# A minibinder against an XRE family transcriptional regulator

The target is an XRE family transcriptional regulator from Bacillota, possibly a single domain of it.

Target sequence: MNKKLFEDIGKRVKKRRIELGYTQEYLAEKMDVSIQMISGTESGKKALKLENFIKFCEILETTPDYLIKGRDPASILIEEMERLTDTQIERINAVIKQCIEMCKEQNEQ

Starting binder, 89 residues: SKQEKRNAAMKRMLKFIRLFLISLEERYKEKVKNTNDPEEKKQIRYKYKRILAFVLDVLRELLRKFKNSPFADDIKELIKYAEKLMAAV

A model of the two together, with the target as the first chain:
């Protein structure tokens, strides 16, 4: 069994939980599991059953790709933006601003 | 309803932007920590300032367009976070 894998998954579960502002107690309640299961998972000391892995993805609003490999949409986008030239960033920004301008304001129907 | 869908989309977008800024800060710190070359550090700082400027431009345009929405305070909070990050980079 790859001990490193469970340690990495645990670190990402913890990181994602903290990013969302959840305590271990809150997450345990949302997942309908013991707090010891949360703490054991985050430390990498507990084997992770598929059912609980799926619950982590759902409640932490993340993906198996992030938890297993560290690939999440934000990180992927940052990597892509690191490769963009200044001109490309400016062009994308201009397109996004046009899209925002075309949106209806919520209170201006 | 259409309004409920627009509200949900805005909420998801603002949540993603928050996560993007958190991830950007962490990645910046890791990249600077892992290099000793002053010229490479300078290039990392420049690139990350450019990315933050992009996010700030988007957030400021969102605030301008949606200043009267219930999300205006959330957008302002993200702007403050991004500005704090810009100063730290």
């Amino acid at each position: 069994m790859n001990k490193k894998l469970f340690e990495d998954i645990g670190k990402r579960v913890k990181k994602r939980r903290i990013e969302l502002g959840y305590t271990q107690e809150y997450l345990a309640e949302k997942m309908d599991v013991s707090i010891q299961m949360i703490s054991g998972t985050e430390s990498g000391k507990k084997a992770l059953k598929l059912e609980n892995f799926i619950k982590f993805c759902e409640i932490l609003e993340t993906t198996p790709d992030y938890l297993i490999k560290g690939r999440d949409p934000a990180s992927i986008l940052i990597e892509e933006m690191e490769r963009l030239t200044d001109t490309q960033i400016e062009r994308i920004n201009a397109v996004i601003k046009q899209c925002i301008e075309m949106c209806k304001e919520q209170n201006e129907q | 309803s259409k309004q409920e869908k627009r509200n949900a989309a805005m909420k998801r977008m603002l949540k993603f932007i928050r996560l993007f800024l958190i991830s950007l800060e962490e990645r910046y710190k890791e990249k600077v920590k892992n290099t000793n070359d002053p010229e490479e550090k300078k290039q990392i700082r420049y690139k990350y300032k450019r990315i933050l400027a992009f996010v700030l431009d988007v957030l400021r345009e969102l605030l301008r367009k949606f200043k009267n929405s219930p999300f205006a305070d959330d957008i302002k909070e993200l702007i403050k976070y991004a500005e704090k990050l810009m100063a730290a980079v």

The binder lays two helices against a largely helical surface. On helix 1, Phe16, Phe20 and Leu24 cover a nonpolar patch that includes target Ala74, Leu77 and Ile78. On helix 2, Ile51, Phe54, Val58 and Leu62 follow the target from Met81 to Ile100. Salt bridges and hydrogen bonds flank these contacts.

All structures and outcomes here are computed, so experiments might tell a different story. Each variant is compared with the baseline, the best design up to that point.

## Helix 1

Binder Arg27 rests against target Ile78 and Glu82 and forms salt bridges with Glu79 and Glu82. What does R27F do? Predicted affinity is far lower, and the variant has no reliable modelled position on the target. Phenylalanine might suit Ile78, but it cannot pair with the glutamates, which probably explains the loss.

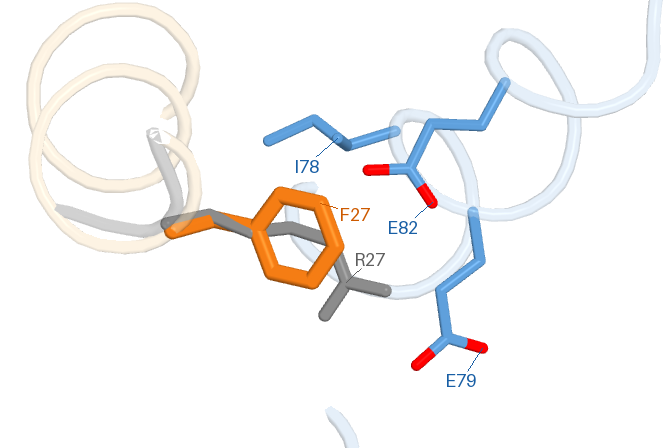
R27F, laid onto the earlier pose, beside target Ile78, Glu79 and Glu82, with the old side chain gray, the new one orange and target residues blue. Throughout, dashed lines are the polar contacts of just the one model drawn; only those that persist from model to model count as bonds in the text.

Binder Arg6 has no lasting contact with the target. How does R6F fare? It is predicted to bind more tightly and becomes the baseline. Phe6 makes no stable contact either. Elsewhere, binder Arg50 gains hydrogen bonds to the backbone of target Met81, Glu82 and Leu84, while binder Glu26 and Lys47 lose interactions. These shifts do not clearly explain the gain.

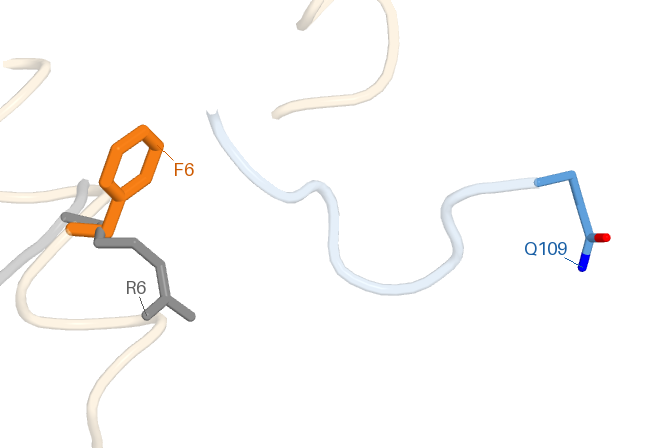
R6F with target Gln109.

In this baseline, binder Arg27 lies against target Ile78 and Glu79 and still pairs with both glutamates. What does R27F do here? Again it is computed to be strongly unfavorable, leaving the binder's placement uncertain. The charge pairing appears to matter in both backgrounds.

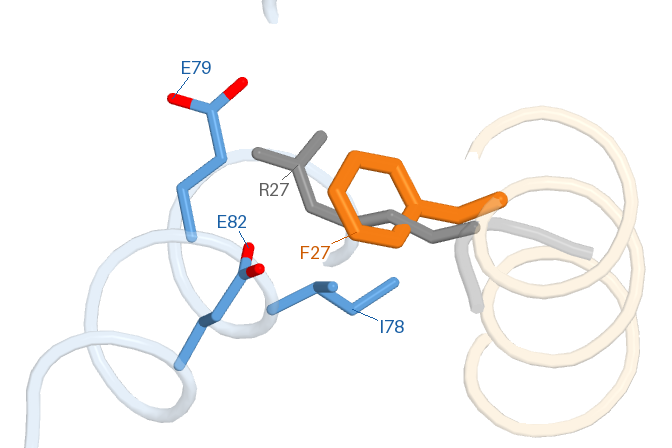
R27F near target Ile78, Glu79 and Glu82.

## Helix 2 and its neighbors

Binder Lys65 touches target Ile100 and Glu101 and hydrogen bonds to the backbone of Glu101 and Cys103. What follows from K65T? Predicted binding is essentially unchanged, so the baseline stays. The shorter threonine meets target Ile100 and Lys104 without those hydrogen bonds, suggesting they are dispensable.

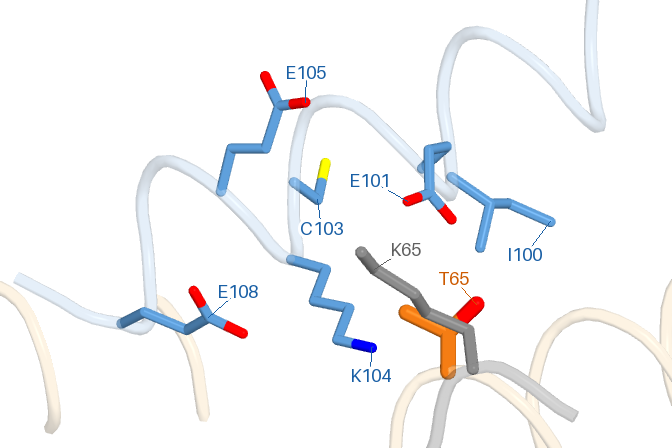
K65T beside target Ile100, Glu101 and Cys103 through Glu105.

Binder Tyr46 leans on target Asp86 and hydrogen bonds to it. What is the effect of Y46H? Predicted affinity is about the same, and the edit is not kept. Histidine, also a polar ring, preserves the bond to Asp86, which may be what counts. Nearby, binder Lys47 takes over from Arg50 in bonding to the backbone of target Leu84.

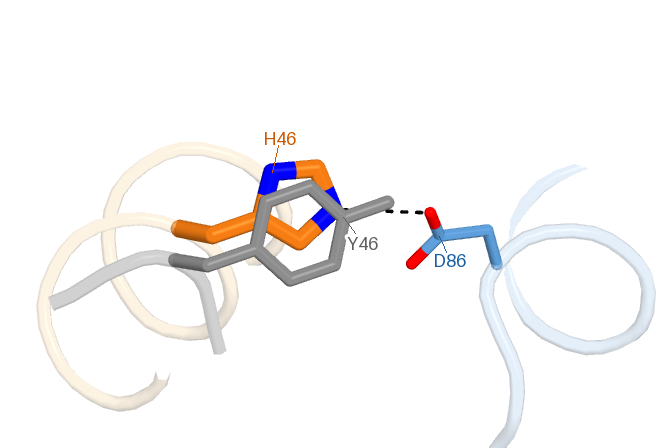
Y46H next to target Asp86.

With binder Arg27 paired to target Glu79 and Glu82, and binder Tyr46 bonded to target Asp86, how does R27F + Y46H compare? It is predicted to bind far more weakly, with no dependable docked arrangement. The single edits point to R27F as the cause, and histidine does not compensate.

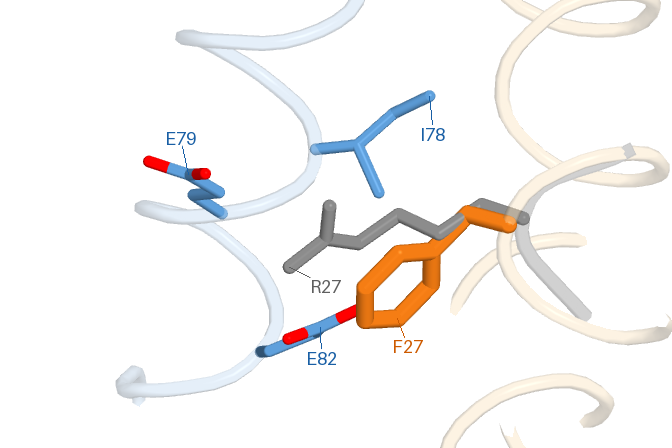
R27F, from the double variant laid onto the earlier pose, with target Ile78, Glu79 and Glu82.

Y46F removes just the hydroxyl from the binder tyrosine that bonds to target Asp86. What happens? Predicted binding is sharply reduced. Phe46 has no persistent target contact, and binder Arg50 loses its bonds to the backbone of target Met81 and Glu82. Since histidine is tolerated, position 46 seems to need a hydrogen bond donor for the aspartate.

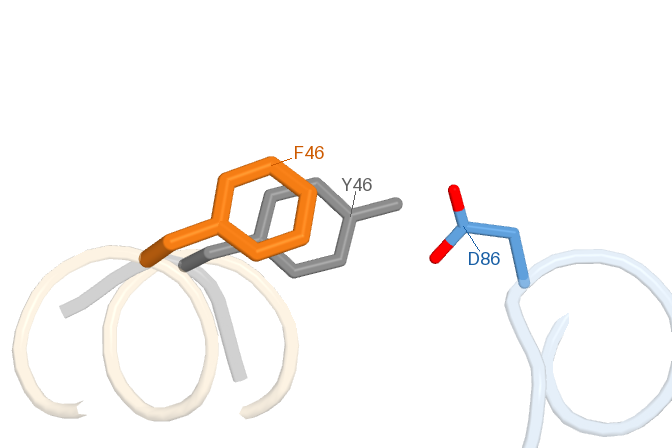
Y46F next to target Asp86.

Binder Phe66, in the loop after helix 2, sits against target Cys103. What does F66I bring? The edit is expected to hurt considerably. Ile66 makes no regular contact, and neighboring Lys65 loses its bond to the backbone of target Glu101. The smaller, branched side chain may lack the reach to hold this end of the interface.

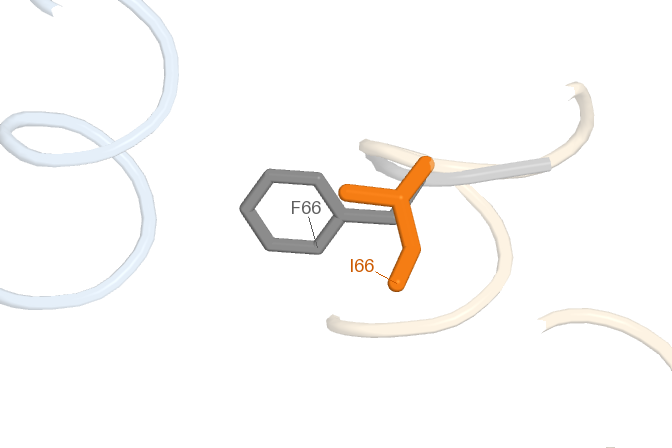
F66I, with the old binder laid onto the new pose and no target residue close enough to draw.

## Charged and polar positions on both helices

Binder Glu30, on helix 1, lies near the like charge of target Asp8. What comes of E30R? Predicted affinity barely moves, and the baseline stands. Arginine removes the like-charge pairing but finds no consistent partner, so the original repulsion is probably minor.

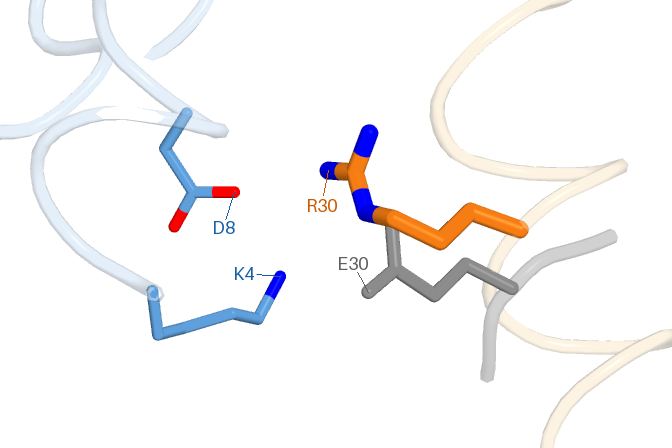
E30R with target Lys4 and Asp8.

Binder Asp57, on helix 2, contacts target Lys97 and forms a salt bridge with it. How does D57M do? Predicted affinity is lower. Methionine touches target Asn93 and Lys97, while binder Phe54 loses contact with target Ile89. The new packing apparently does not repay the lost charge pair.

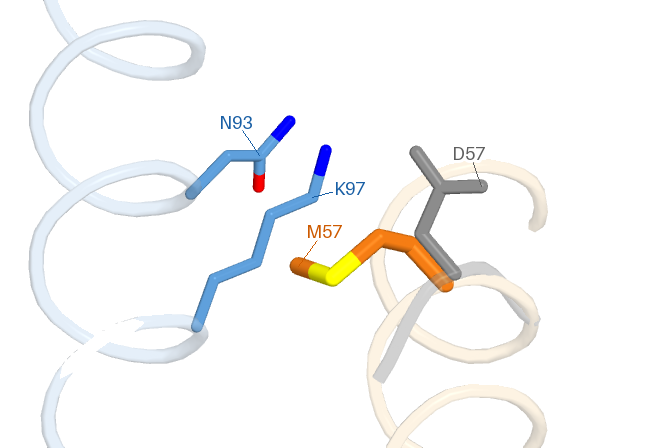
D57M beside target Asn93 and Lys97, with the old binder laid onto the new pose.

Binder Gln3 only grazes target Gln106. What is the result of Q3N? The edit is computed to be roughly neutral and is set aside. The shorter asparagine has no sustained contact, and the original one likely contributes little.

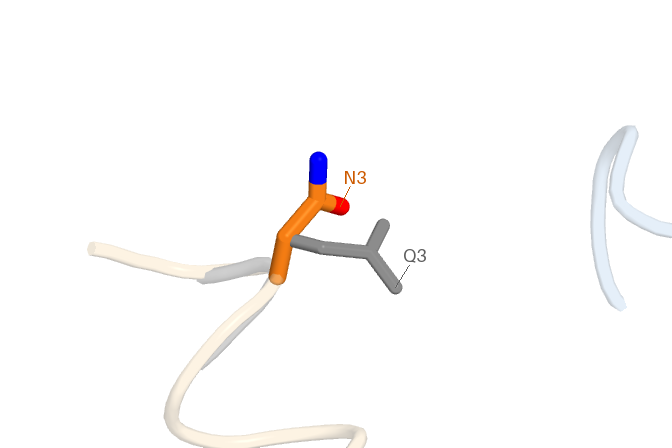
Q3N, with the old binder laid onto the new pose and no target residue within drawing range.

Binder Arg50 bonds to the backbone of target Met81, Glu82 and Leu84, pairs with Asp86 and touches Ile89, while binder Lys65 bonds to the backbone of target Glu101 and Cys103. How does R50V + K65T fare? Predicted binding is little changed, and neither edit is kept. Val50 rests against target Asp86 and Ile89, and Thr65 against Ile100 and Lys104. Binder Lys47 picks up the Leu84 backbone bond, perhaps covering for the arginine. Many contacts do not necessarily make a residue essential.

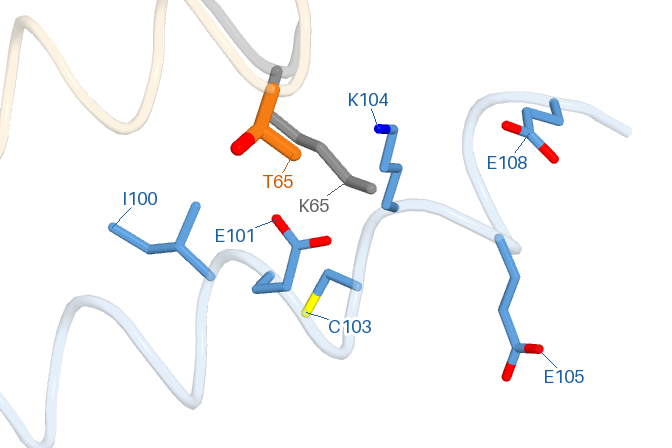
K65T, from the double variant, near target Ile100, Glu101 and Cys103 through Glu105.

Binder Arg27 pairs with target Glu79 and Glu82, and binder Asp57 with target Lys97. What does R27Y + D57Q do? Predicted affinity is much lower, and no trustworthy pose emerges. Both replacements can hydrogen bond, but neither is charged. Earlier results make position 27 the stronger suspect, though these edits are not separated.

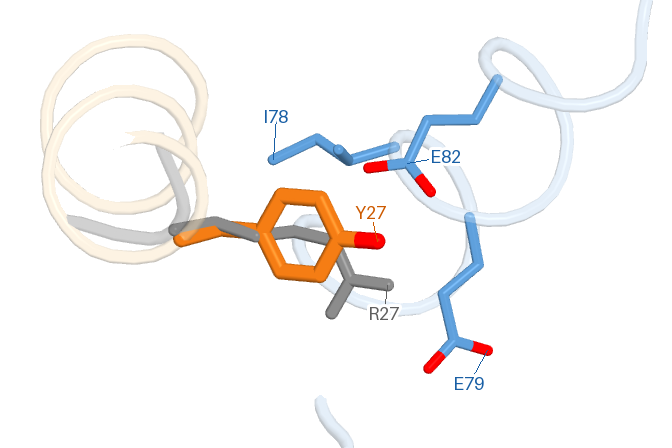
R27Y, with the variant laid onto the earlier pose, beside target Ile78, Glu79 and Glu82.

## Around target Ala74 and Ile78

Binder Ser23 brushes target Ala74 and Ile78, while binder Lys49 has no regular partner. What happens with S23R + K49Q? The variant is predicted to bind much more tightly and becomes the baseline. Arg23 forms salt bridges with target Glu19 and Asp72, hydrogen bonds to Tyr66 and lies against Ala74, despite the nearby positive charges of target Lys15 and Arg16. Binder Arg50 loses its backbone bonds, and Gln49 makes no lasting contact. The long arginine's reach to two acidic groups is a plausible reason for the gain, but neither edit is tested alone.

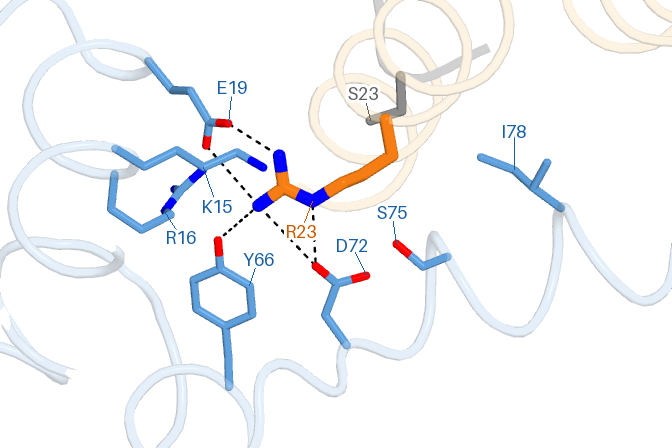
S23R among target Lys15, Arg16, Glu19, Tyr66, Asp72, Ser75 and Ile78.

Binder Phe20 covers target Leu77, Ile78 and Met81, and binder Lys65 touches target Ile100, Glu101 and Cys103. How does F20L + K65T compare? Predicted affinity is about level, so the baseline remains. Leu20 meets target Ala74, Leu77 and Ile78, and Thr65 again meets Ile100 and Lys104. With K65T neutral earlier, this suggests the nonpolar patch does not require an aromatic ring at position 20.

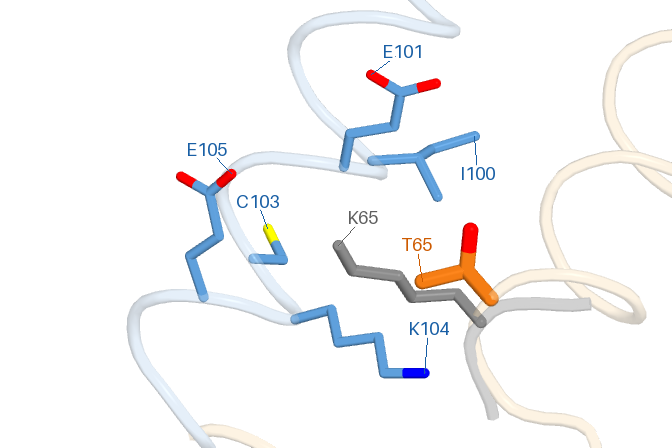
K65T, from the variant with F20L, beside target Ile100, Glu101 and Cys103 through Glu105.

Binder Phe20 sits on that same patch, and binder Arg23 links target Glu19, Asp72 and Tyr66. What is the effect of F20M + R23M? The pair is computed to be highly unfavorable. Met20 retains target Leu77 and Ile78 but not Met81, and Met23 only skims Asp72, Ala74, Ser75 and Ile78. Losing the arginine's polar network is the likelier cause, since Leu20 also gives up Met81, but F20M may contribute.

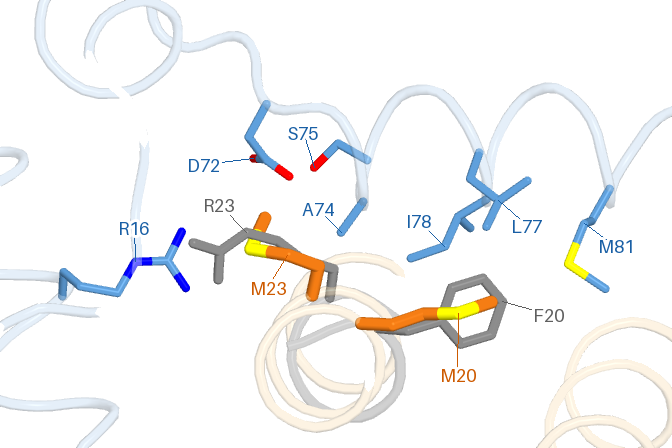
F20M + R23M with target Arg16, Asp72, Ala74, Ser75, Leu77, Ile78 and Met81.

## What this target wants

The best design carries R6F + S23R + K49Q. Its predicted affinity is far higher than the starting design's, and its interface is modelled with confidence.

Final sequence: SKQEKFNAAMKRMLKFIRLFLIRLEERYKEKVKNTNDPEEKKQIRYKYQRILAFVLDVLRELLRKFKNSPFADDIKELIKYAEKLMAAV

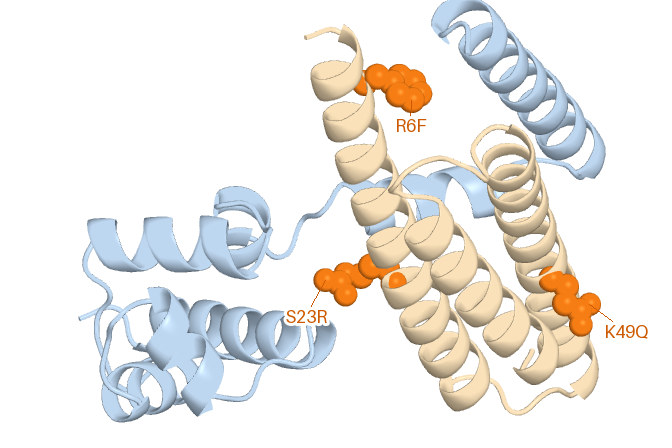
The final complex, with the target pale blue, the binder pale orange and side chains that differ from the start as orange spheres.

The predictions favor a nonpolar core bordered by well-matched polar groups. Binder positions 16, 20, 24, 51, 54, 58 and 62 cover the target's hydrophobic surface from Pro73 to Ile100. Of these, only position 20 is varied, and leucine appears acceptable there.

Around the core, they favor arginine at binder position 27 for target Glu79 and Glu82, and probably at 23 for Glu19 and Asp72. Position 46 suits a donor such as tyrosine or histidine for target Asp86, position 57 an acidic side chain for Lys97, and position 66 phenylalanine against Cys103. Phe6 is favored for reasons that remain unclear, while positions 3, 30, 50 and 65 tolerate the edits tried.

The edits to avoid are those that put an uncharged ring at 27, remove the donor at 46, replace Asp57 with a nonpolar residue, shrink Phe66 to isoleucine or place methionines at both 20 and 23.